# Nanobody mutations against ferrous iron transport protein A

The target is ferrous iron transport protein A from Eubacteriales.

Target sequence: MWILIITSRIFQHSVKRITAFSINYRKVGYVKINEIPLNILAIGKKAKVVKLLAFGSKRRRFLDLGLIPNTIVEAVQISPVGDPKAFFIRGAVIALRAEESSKIIVQQLN

Starting nanobody, numbered sequentially along the chain: QVQLVESGGGLVQVGGSLRLSCVVSGSTFSDDLVGWYRQAPGKRREMVADIFREKYINYAGSVKGRFTISRDNAKKTSYLQMNNVKPEDTGVYYCRLVSDDEYWGQGTQVTVSS

Structure prediction before any mutation:
Amino acid sequence: MWILIITSRIFQHSVKRITAFSINYRKVGYVKINEIPLNILAIGKKAKVVKLLAFGSKRRRFLDLGLIPNTIVEAVQISPVGDPKAFFIRGAVIALRAEESSKIIVQQLN
Amino acid sequence: QVQLVESGGGLVQVGGSLRLSCVVSGSTFSDDLVGWYRQAPGKRREMVADIFREKYINYAGSVKGRFTISRDNAKKTSYLQMNNVKPEDTGVYYCRLVSDDEYWGQGTQVTVSS
Repeated sequence: MWILIITSRIFQHSVKRITAFSINYRKVGYVKINEIPLNILAIGKKAKVVKLLAFGSKRRRFLDLGLIPNTIVEAVQISPVGDPKAFFIRGAVIALRAEESSKIIVQQLN
Repeated sequence: QVQLVESGGGLVQVGGSLRLSCVVSGSTFSDDLVGWYRQAPGKRREMVADIFREKYINYAGSVKGRFTISRDNAKKTSYLQMNNVKPEDTGVYYCRLVSDDEYWGQGTQVTVSS
């Protein structure tokens, strides 16, 4: 269990309680927690591409779609049966099945 | 250098169970995609299961409900628990790791007998 500590009180933490509210610790953990496979990005949410877990022709296809690091994508629609999901990518709406989109790691923005 | 070592393959009777292990060295592992693929004679290699970080799991439809992938990041090991095996599960099973590059193990043979 962690003690709640305001930044100005970092020196006041008890040895039994975590002052893991340090900005460096929280930023590193928070960044990794927000990284998700694209297929689970909820409709209406935006994310930034972090990396591709694909090689060969699949990787080439993703790069041709503009899925390079720092590209913003938005989940915009899902089919009535739950797959594929449509994403807004660099001015185009592209449908991707979960088999494909699960290999695109993104950082959720909102 | 990154190395993947599979173990646990062998003969198993239809309906039985088998657990495969993949030990990874030379990688931090915890931030990587790890998975299992298989190849039967005369067929293309196919994905069986993969797991990203401890949480994001995918299965091929043919194994869903019978196989379970897991990982132990402290041991840098992935497991494939194969239950209720069928003759079509026969093949060479390969461990795959994706980090900054793609890495494959040597494969382990699984043979399902009647």

All structures and binding outcomes here are computed predictions, and none has been tested by experiment.

## Trial 1: Asp31Lys

With Asp31Lys, the binder is predicted to bind about as well as the starting design. Asp31, in CDR1, forms a salt bridge with target Lys51, whereas lysine finds no lasting partner. Elsewhere, binder Met47 gains a contact with target Glu99. Reversing the charge costs little overall, which suggests that this bridge is dispensable here. The starting design remains the parent sequence.

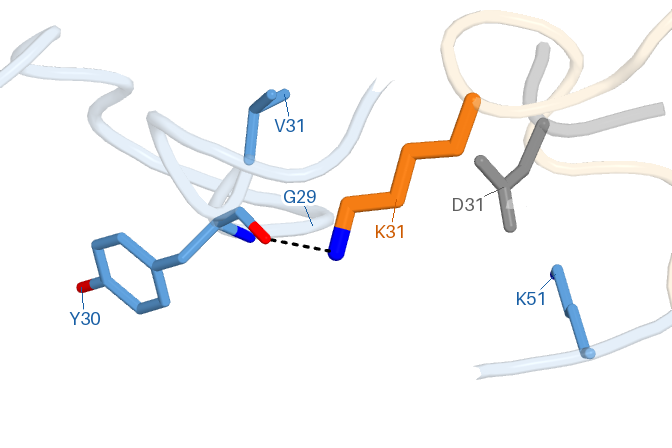
Asp31Lys near target Gly29, Tyr30, Val31 and Lys51, with the old side chain gray, the new one orange and target residues blue. Only one of the repeated predictions is pictured each time, with dashes for its possible hydrogen bonds; the text goes by what most predictions agree on, which may be fewer bonds.

## Trial 2: Val98Met

The predicted effect of Val98Met on binding is favorable. Valine at this CDR3 position rests against Leu53 and Phe55, two hydrophobic loop residues of the target. Methionine keeps Phe55, gives up Leu53 and reaches Lys103 on a target helix. Its longer, flexible side chain may fit this space better, since the stem of a lysine also offers nonpolar surface. Met98 enters the parent sequence.

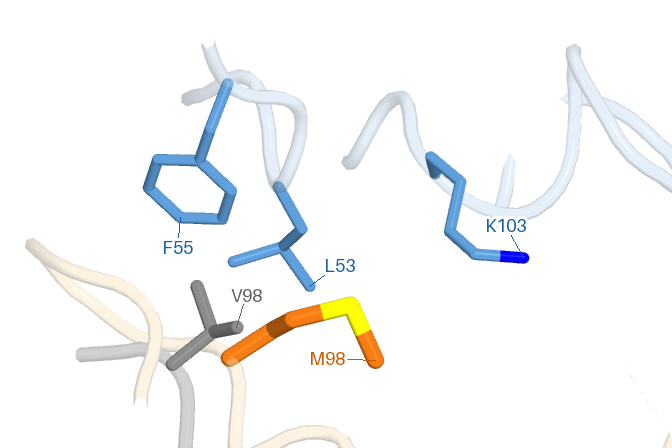
Val98Met beside target Leu53, Phe55 and Lys103.

## Trial 3: Thr28Asp, Asn58Leu and Met98Tyr

The binder takes on Thr28Asp, Asn58Leu and Met98Tyr, and predicted binding improves. Position 28 in CDR1 has no persistent contact before or after. In CDR2, Asn58 only grazes target Asn39 and Ser102, while leucine settles against target Ala98, a natural nonpolar partner. Tyr98 keeps the contact with target Lys103 and trades Phe55 for Leu53.

Binder Met47 also meets target Glu99, and binder Arg96 comes near the similarly charged target Lys58. Better packing at binder positions 58 and 98 could explain the gain, but no single mutation can be credited. All three are carried forward.

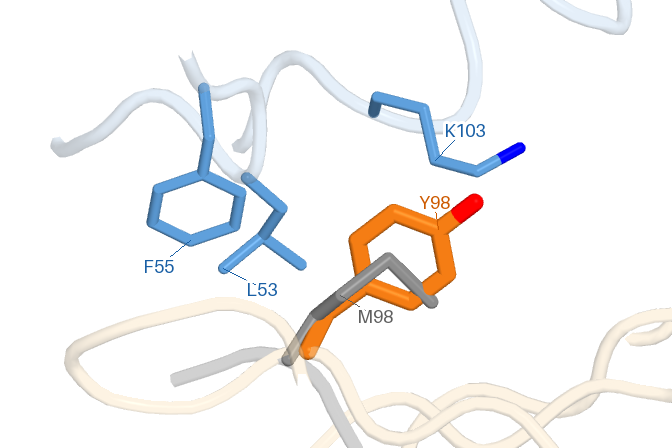
Met98Tyr beside target Leu53, Phe55 and Lys103.

## Trial 4: Leu58Asp

Given Leu58Asp, the variant is expected to fall far short of the parent sequence in binding. Leucine covers target Ala98, but with aspartate the binder cannot be placed reliably, so there are no new contacts to read. A negative charge plausibly suits this spot poorly, beside a methyl group and near target Glu99. Leu58 stays.

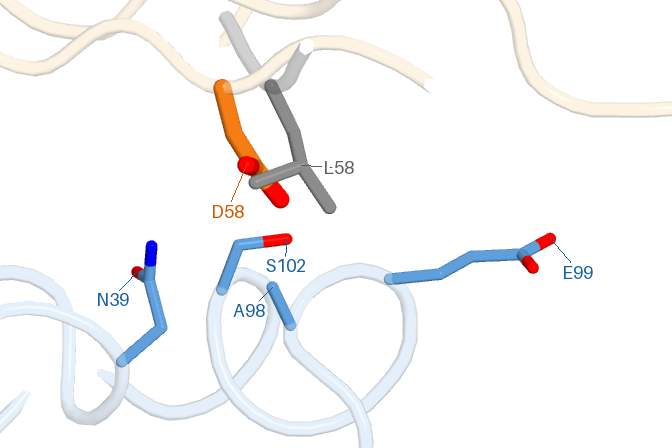
Leu58Asp near target Asn39, Ala98, Glu99 and Ser102.

## Trial 5: Leu58Gln

Predicted binding drops sharply with Leu58Gln. Glutamine still touches target Ala98 and adds packing and a hydrogen bond with target Ser102, while binder Arg96 moves away from target Lys58. The contacts alone would suggest an improvement. One interpretation is that the hydrogen bond does not repay the cost of removing water from a polar amide, so the nonpolar leucine suits the site better. The parent sequence is kept.

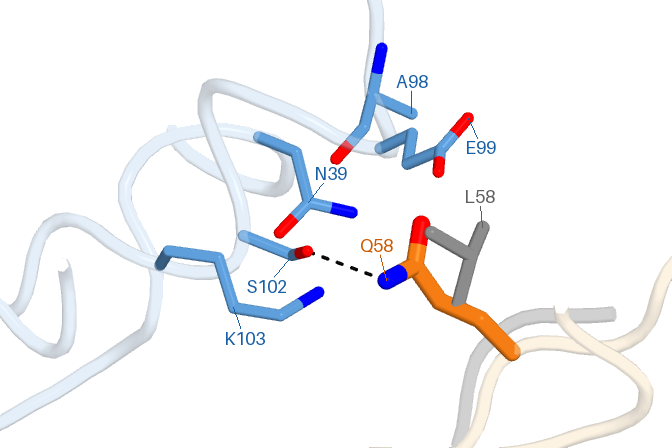
Leu58Gln near target Asn39, Ala98, Glu99, Ser102 and Lys103.

## Trial 6: Asp100Val

If Asp100Val is made, the binder is predicted to bind about equally well. Both aspartate and valine merely brush target Phe55 from this CDR3 position. A hydrophobic side chain probably has little to offer when it lies too far out to bury much surface. The mutation is not adopted.

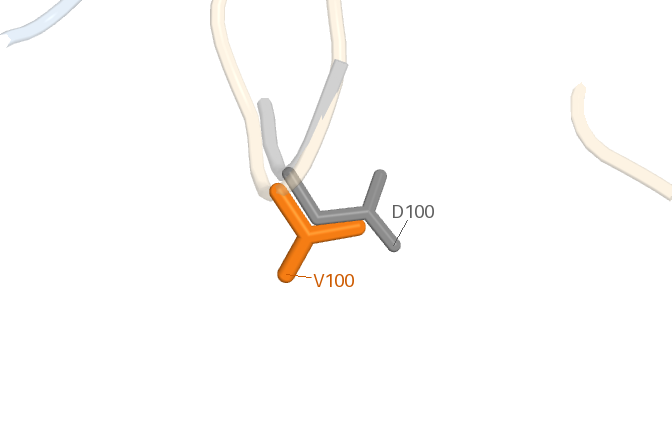
Asp100Val, with no target residue close enough to draw.

## Trial 7: Asp50Ser, Tyr98Lys and Asp101Gly

The predicted effect of Asp50Ser, Tyr98Lys and Asp101Gly together is strongly unfavorable. In the parent sequence, Asp50 in CDR2 forms a salt bridge with target Lys103, Tyr98 lies against target Leu53 and Lys103, and Asp101 in CDR3 skims target Phe55. The variant has no dependable modelled position on the target. Removing Lys103's acidic partner while placing another positive charge beside it may be responsible, though the mutations are not separated. None is retained.

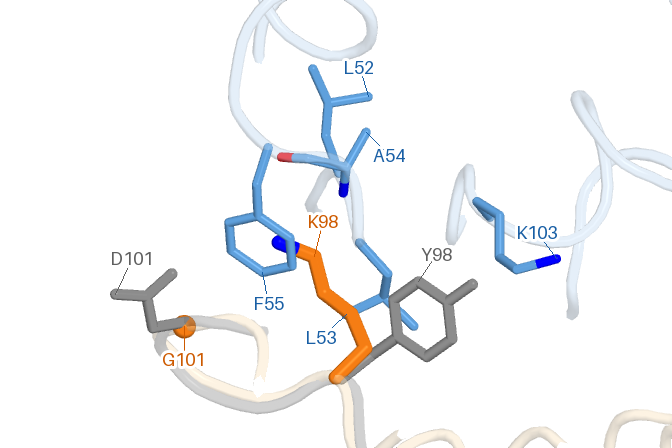
Tyr98Lys and Asp101Gly, with the variant laid onto the parent's pose, near target Leu52, Leu53, Ala54, Phe55 and Lys103.

## Trial 8: Leu58Phe, Tyr98Arg and Ser99Leu

The binder receives Leu58Phe, Tyr98Arg and Ser99Leu, and a large loss of predicted binding follows. These replace the leucine on target Ala98, the tyrosine on target Leu53 and Lys103, and a CDR3 serine at the fringe of target Leu53 and Phe55. How the variant would dock is uncertain. Phenylalanine might crowd its site and arginine might repel Lys103, but neither idea is tested alone. The parent sequence stands.

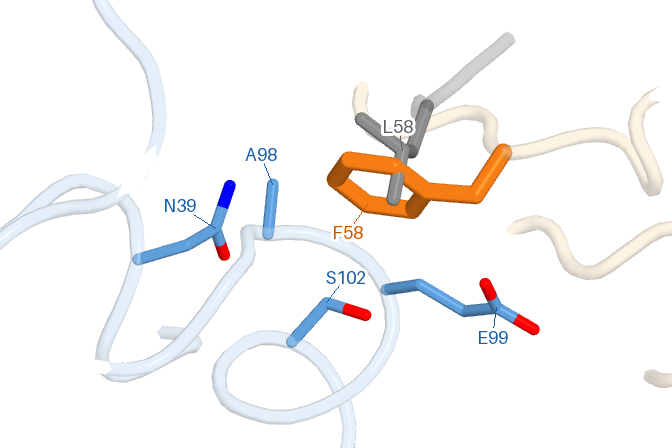
Leu58Phe near target Asn39, Ala98, Glu99 and Ser102.

## Trial 9: Ser99Phe

Given Ser99Phe, the variant is expected to bind far less well than the parent sequence. Serine lightly touches target Leu53 and Phe55, yet the larger phenylalanine holds no contact at all. Binder Asp31 newly meets target Lys32. These changes do not explain so large a loss, although a bulky ring could disturb the shape of CDR3. Ser99 is retained.

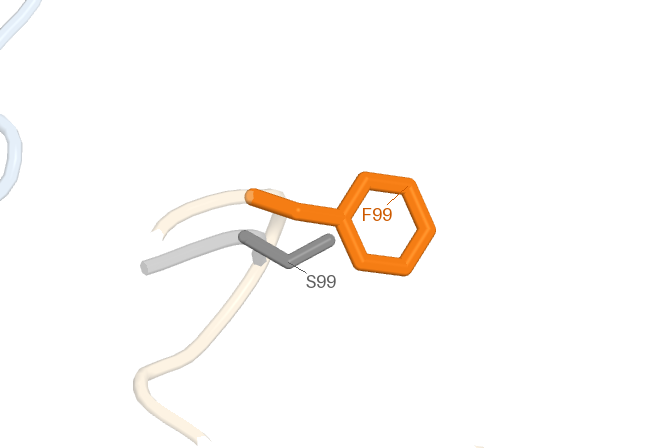
Ser99Phe, with no target residue close enough to draw.

## Trial 10: Arg53Asn, Tyr98Thr and Glu102Asp

With Arg53Asn, Tyr98Thr and Glu102Asp, predicted binding goes down steeply. The binder also adopts a different pose. Arg53 in CDR2 forms a salt bridge with target Glu35 while lying near the positive target Lys51; asparagine engages neither. Thr98 only glances off target Leu53 and Ser102, losing tyrosine's firmer packing.

In CDR3, Glu102 lies against target Phe55, whereas Asp102 contacts target Lys103 and forms a salt bridge with it. That bridge belongs to a rearranged, less favored complex, so it is no evidence that aspartate helps. All three mutations are dropped.

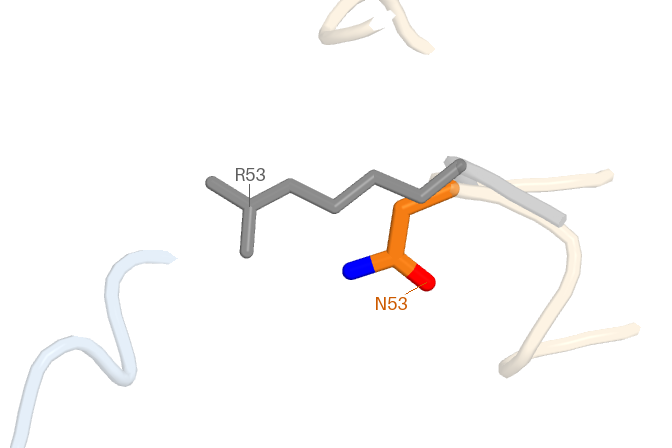
Arg53Asn, with the parent laid onto the new pose and no target residue close enough to draw.

## Trial 11: Tyr98Leu

If Tyr98Leu is made, the binder is predicted to bind much worse. Leucine keeps tyrosine's contacts with target Leu53 and Lys103 and adds Phe55, so touching more residues is clearly not enough. Binder Arg96 now lies near target Lys103 instead of Lys58, which could bring repulsion close to the Asp50 salt bridge. Tyrosine's flat ring may also fit along the lysine better than a branched chain does. Tyr98 stays.

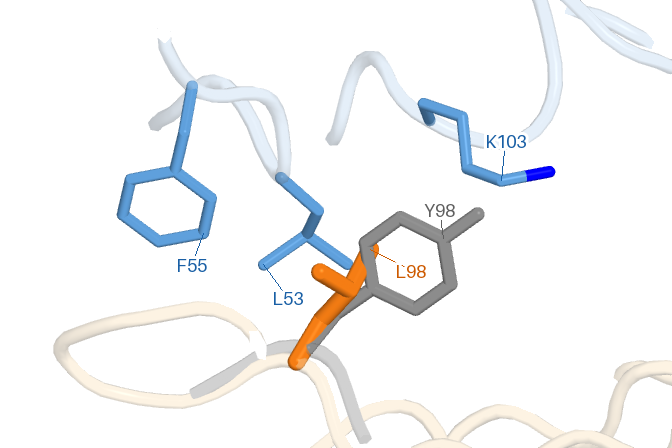
Tyr98Leu beside target Leu53, Phe55 and Lys103.

## Trial 12: Asp31Asn, Asp50Val and Tyr56Ala

Together, Asp31Asn, Asp50Val and Tyr56Ala have a strongly unfavorable predicted effect. They remove the acids paired with target Lys51 and Lys103, along with the CDR2 ring that covers target Ile36, Pro37 and Ile40. No trustworthy complex emerges. Since position 31 tolerates lysine in trial 1, the other two mutations are the likelier causes, though that trial uses an earlier parent sequence. The variant is set aside.

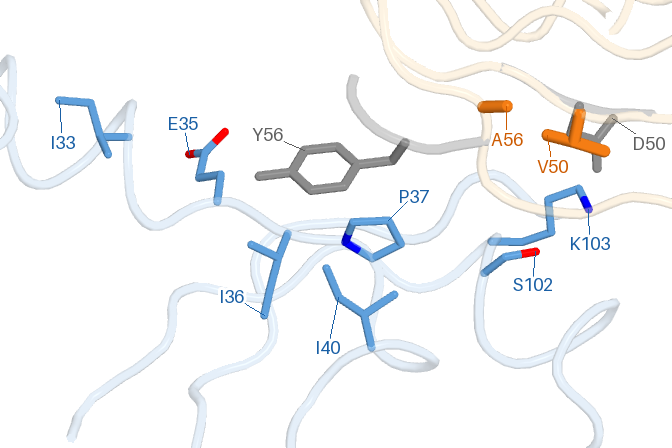
Tyr56Ala and Asp50Val, with the variant laid onto the parent's pose, near target Ile33, Glu35, Ile36, Pro37, Ile40, Ser102 and Lys103.

## Trial 13: Glu102Val

The binder is changed by Glu102Val, and predicted binding weakens. Valine touches target Phe55 just as glutamate does, while the salt bridge between binder Asp31 and target Lys51 disappears. Trial 1 makes that bridge a doubtful explanation. Glutamate's length or its charge, on this lysine-rich face of the target, may matter instead. Glu102 is kept.

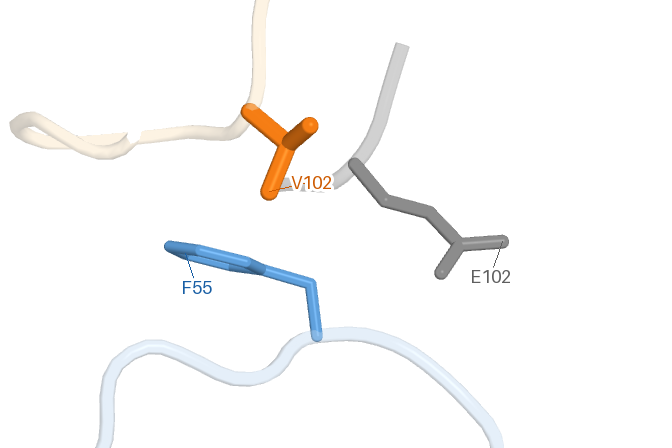
Glu102Val beside target Phe55.

## Trial 14: Leu33Val, Tyr56Arg and Tyr98Lys

Given Leu33Val, Tyr56Arg and Tyr98Lys, the variant is expected to trail the parent sequence by a wide margin. Leu33 in CDR1 and Tyr98 both lie against target Leu53 and Lys103, while Tyr56 covers target Ile36, Pro37 and Ile40. The variant yields no reliable docking arrangement. Shortening the leucine and exchanging both rings for positive charges probably undermines both patches, with each mutation's share unknown. The parent sequence is unchanged.

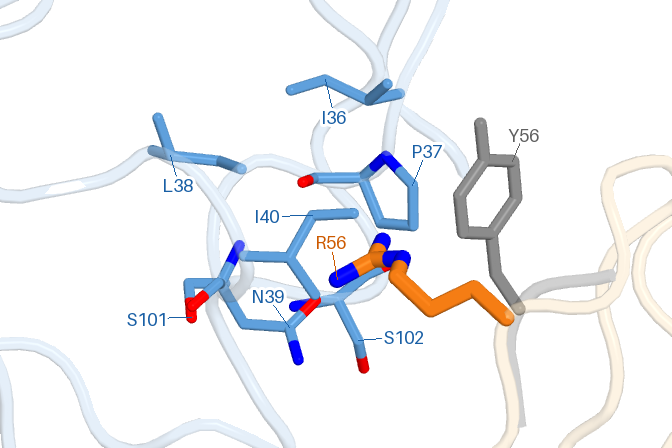
Tyr56Arg, with the variant laid onto the parent's pose, near target Ile36, Pro37, Leu38, Asn39, Ile40, Ser101 and Ser102.

## Trial 15: Tyr98Ile

Predicted binding goes down with Tyr98Ile. Isoleucine keeps target Leu53 but touches Phe55 in place of Lys103, much like the starting valine. Binder Phe52 loses its contact with target Pro37, and binder Arg96 leaves the vicinity of target Lys58. Missing Lys103 may contribute, but leucine reaches it and fares worse still, so shape probably matters too. Tyr98 remains.

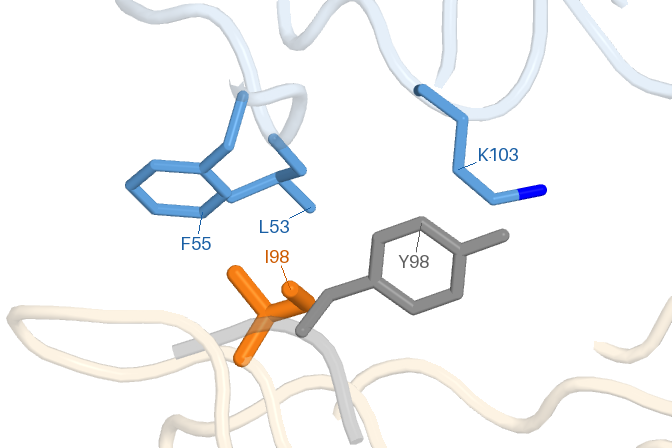
Tyr98Ile beside target Leu53, Phe55 and Lys103.

## Trial 16: Asp50Glu, Tyr56Asp and Glu102Arg

If Asp50Glu, Tyr56Asp and Glu102Arg are made, the binder is predicted to bind far worse. The first lengthens the acid paired with target Lys103, the second puts a charge against target Ile36, Pro37 and Ile40, and the third reverses the charge beside target Phe55. The variant's placement is too uncertain to assign contacts. Aspartate on a hydrophobic patch is a plausible culprit, but the other two may contribute. None is carried forward.

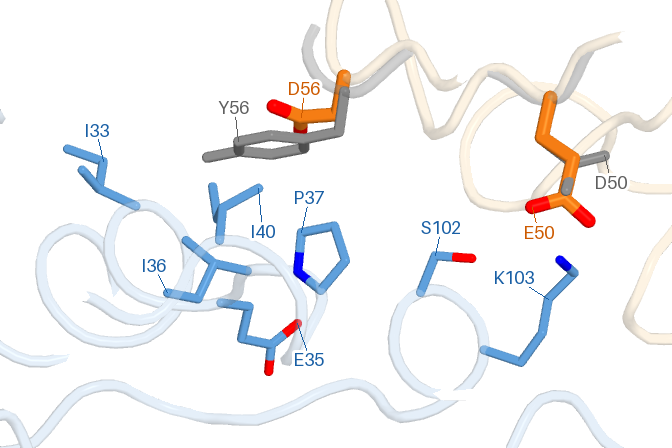
Tyr56Asp and Asp50Glu, with the variant laid onto the parent's pose, near target Ile33, Glu35, Ile36, Pro37, Ile40, Ser102 and Lys103.

## Trial 17: Tyr98Thr

The predicted effect of Tyr98Thr alone is unfavorable. Like isoleucine, threonine touches target Leu53 and Phe55 and misses Lys103. Binder Arg96 gains a hydrogen bond to the backbone of target Leu53 but lies near target Lys103 instead of Lys58, and binder Asp31 loses its salt bridge with target Lys51. Again, a smaller branched residue seems unable to stand in for the ring. The parent sequence keeps Tyr98.

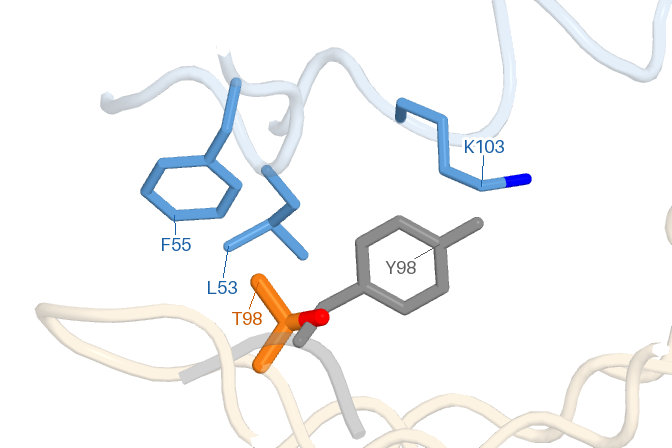
Tyr98Thr beside target Leu53, Phe55 and Lys103.

## The final design

The best design comes from trial 3 and differs from the start by Thr28Asp, Asn58Leu and Val98Tyr. It is predicted to bind far better than the starting nanobody, with moderate confidence in the modelled interface.

Final sequence: QVQLVESGGGLVQVGGSLRLSCVVSGSDFSDDLVGWYRQAPGKRREMVADIFREKYILYAGSVKGRFTISRDNAKKTSYLQMNNVKPEDTGVYYCRLYSDDEYWGQGTQVTVSS

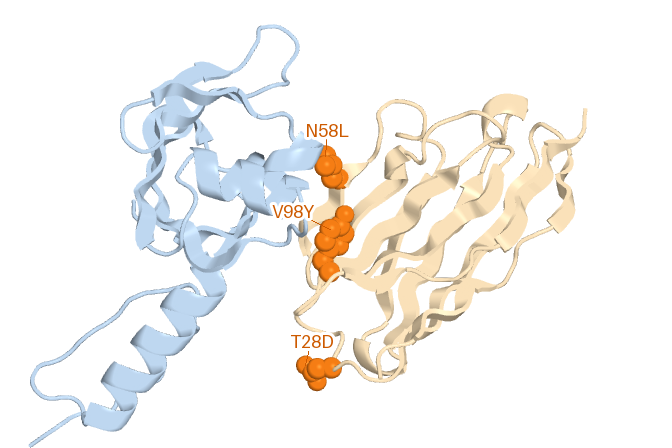
The final complex, with the target pale blue, the binder pale orange and the side chains that differ from the start as orange spheres.

## What this target wants from a binder

The clearest preferences are at binder positions 98 and 58. At 98, the predictions favor tyrosine, lying across target Leu53 and Lys103, over leucine, isoleucine or threonine. Methionine improves on valine but is never compared with tyrosine in isolation. At 58, they favor nonpolar leucine against target Ala98, and strongly disfavor aspartate and glutamine.

Around these, binder Leu33 shares target Leu53 and Lys103, and binder Asp50 neutralizes that lysine. The binder's Tyr56 covers target Ile36, Pro37 and Ile40, its Phe52 meets target Pro37 and Ile105, and its Arg53 pairs with target Glu35. Keeping these hydrophobic side chains and complementary charges is consistent with the predictions, although Phe52 is never mutated and the others change only in combinations.

The predictions also favor glutamate over valine at binder position 102 and serine over phenylalanine at 99, while positions 31 and 100 each tolerate the one substitution tried alone. They argue against adding hydrophobic bulk merely because target Phe55 is nearby. More tentatively, they argue against a positive charge at binder position 98 or the loss of the ring at 56, since every combination containing either fares poorly.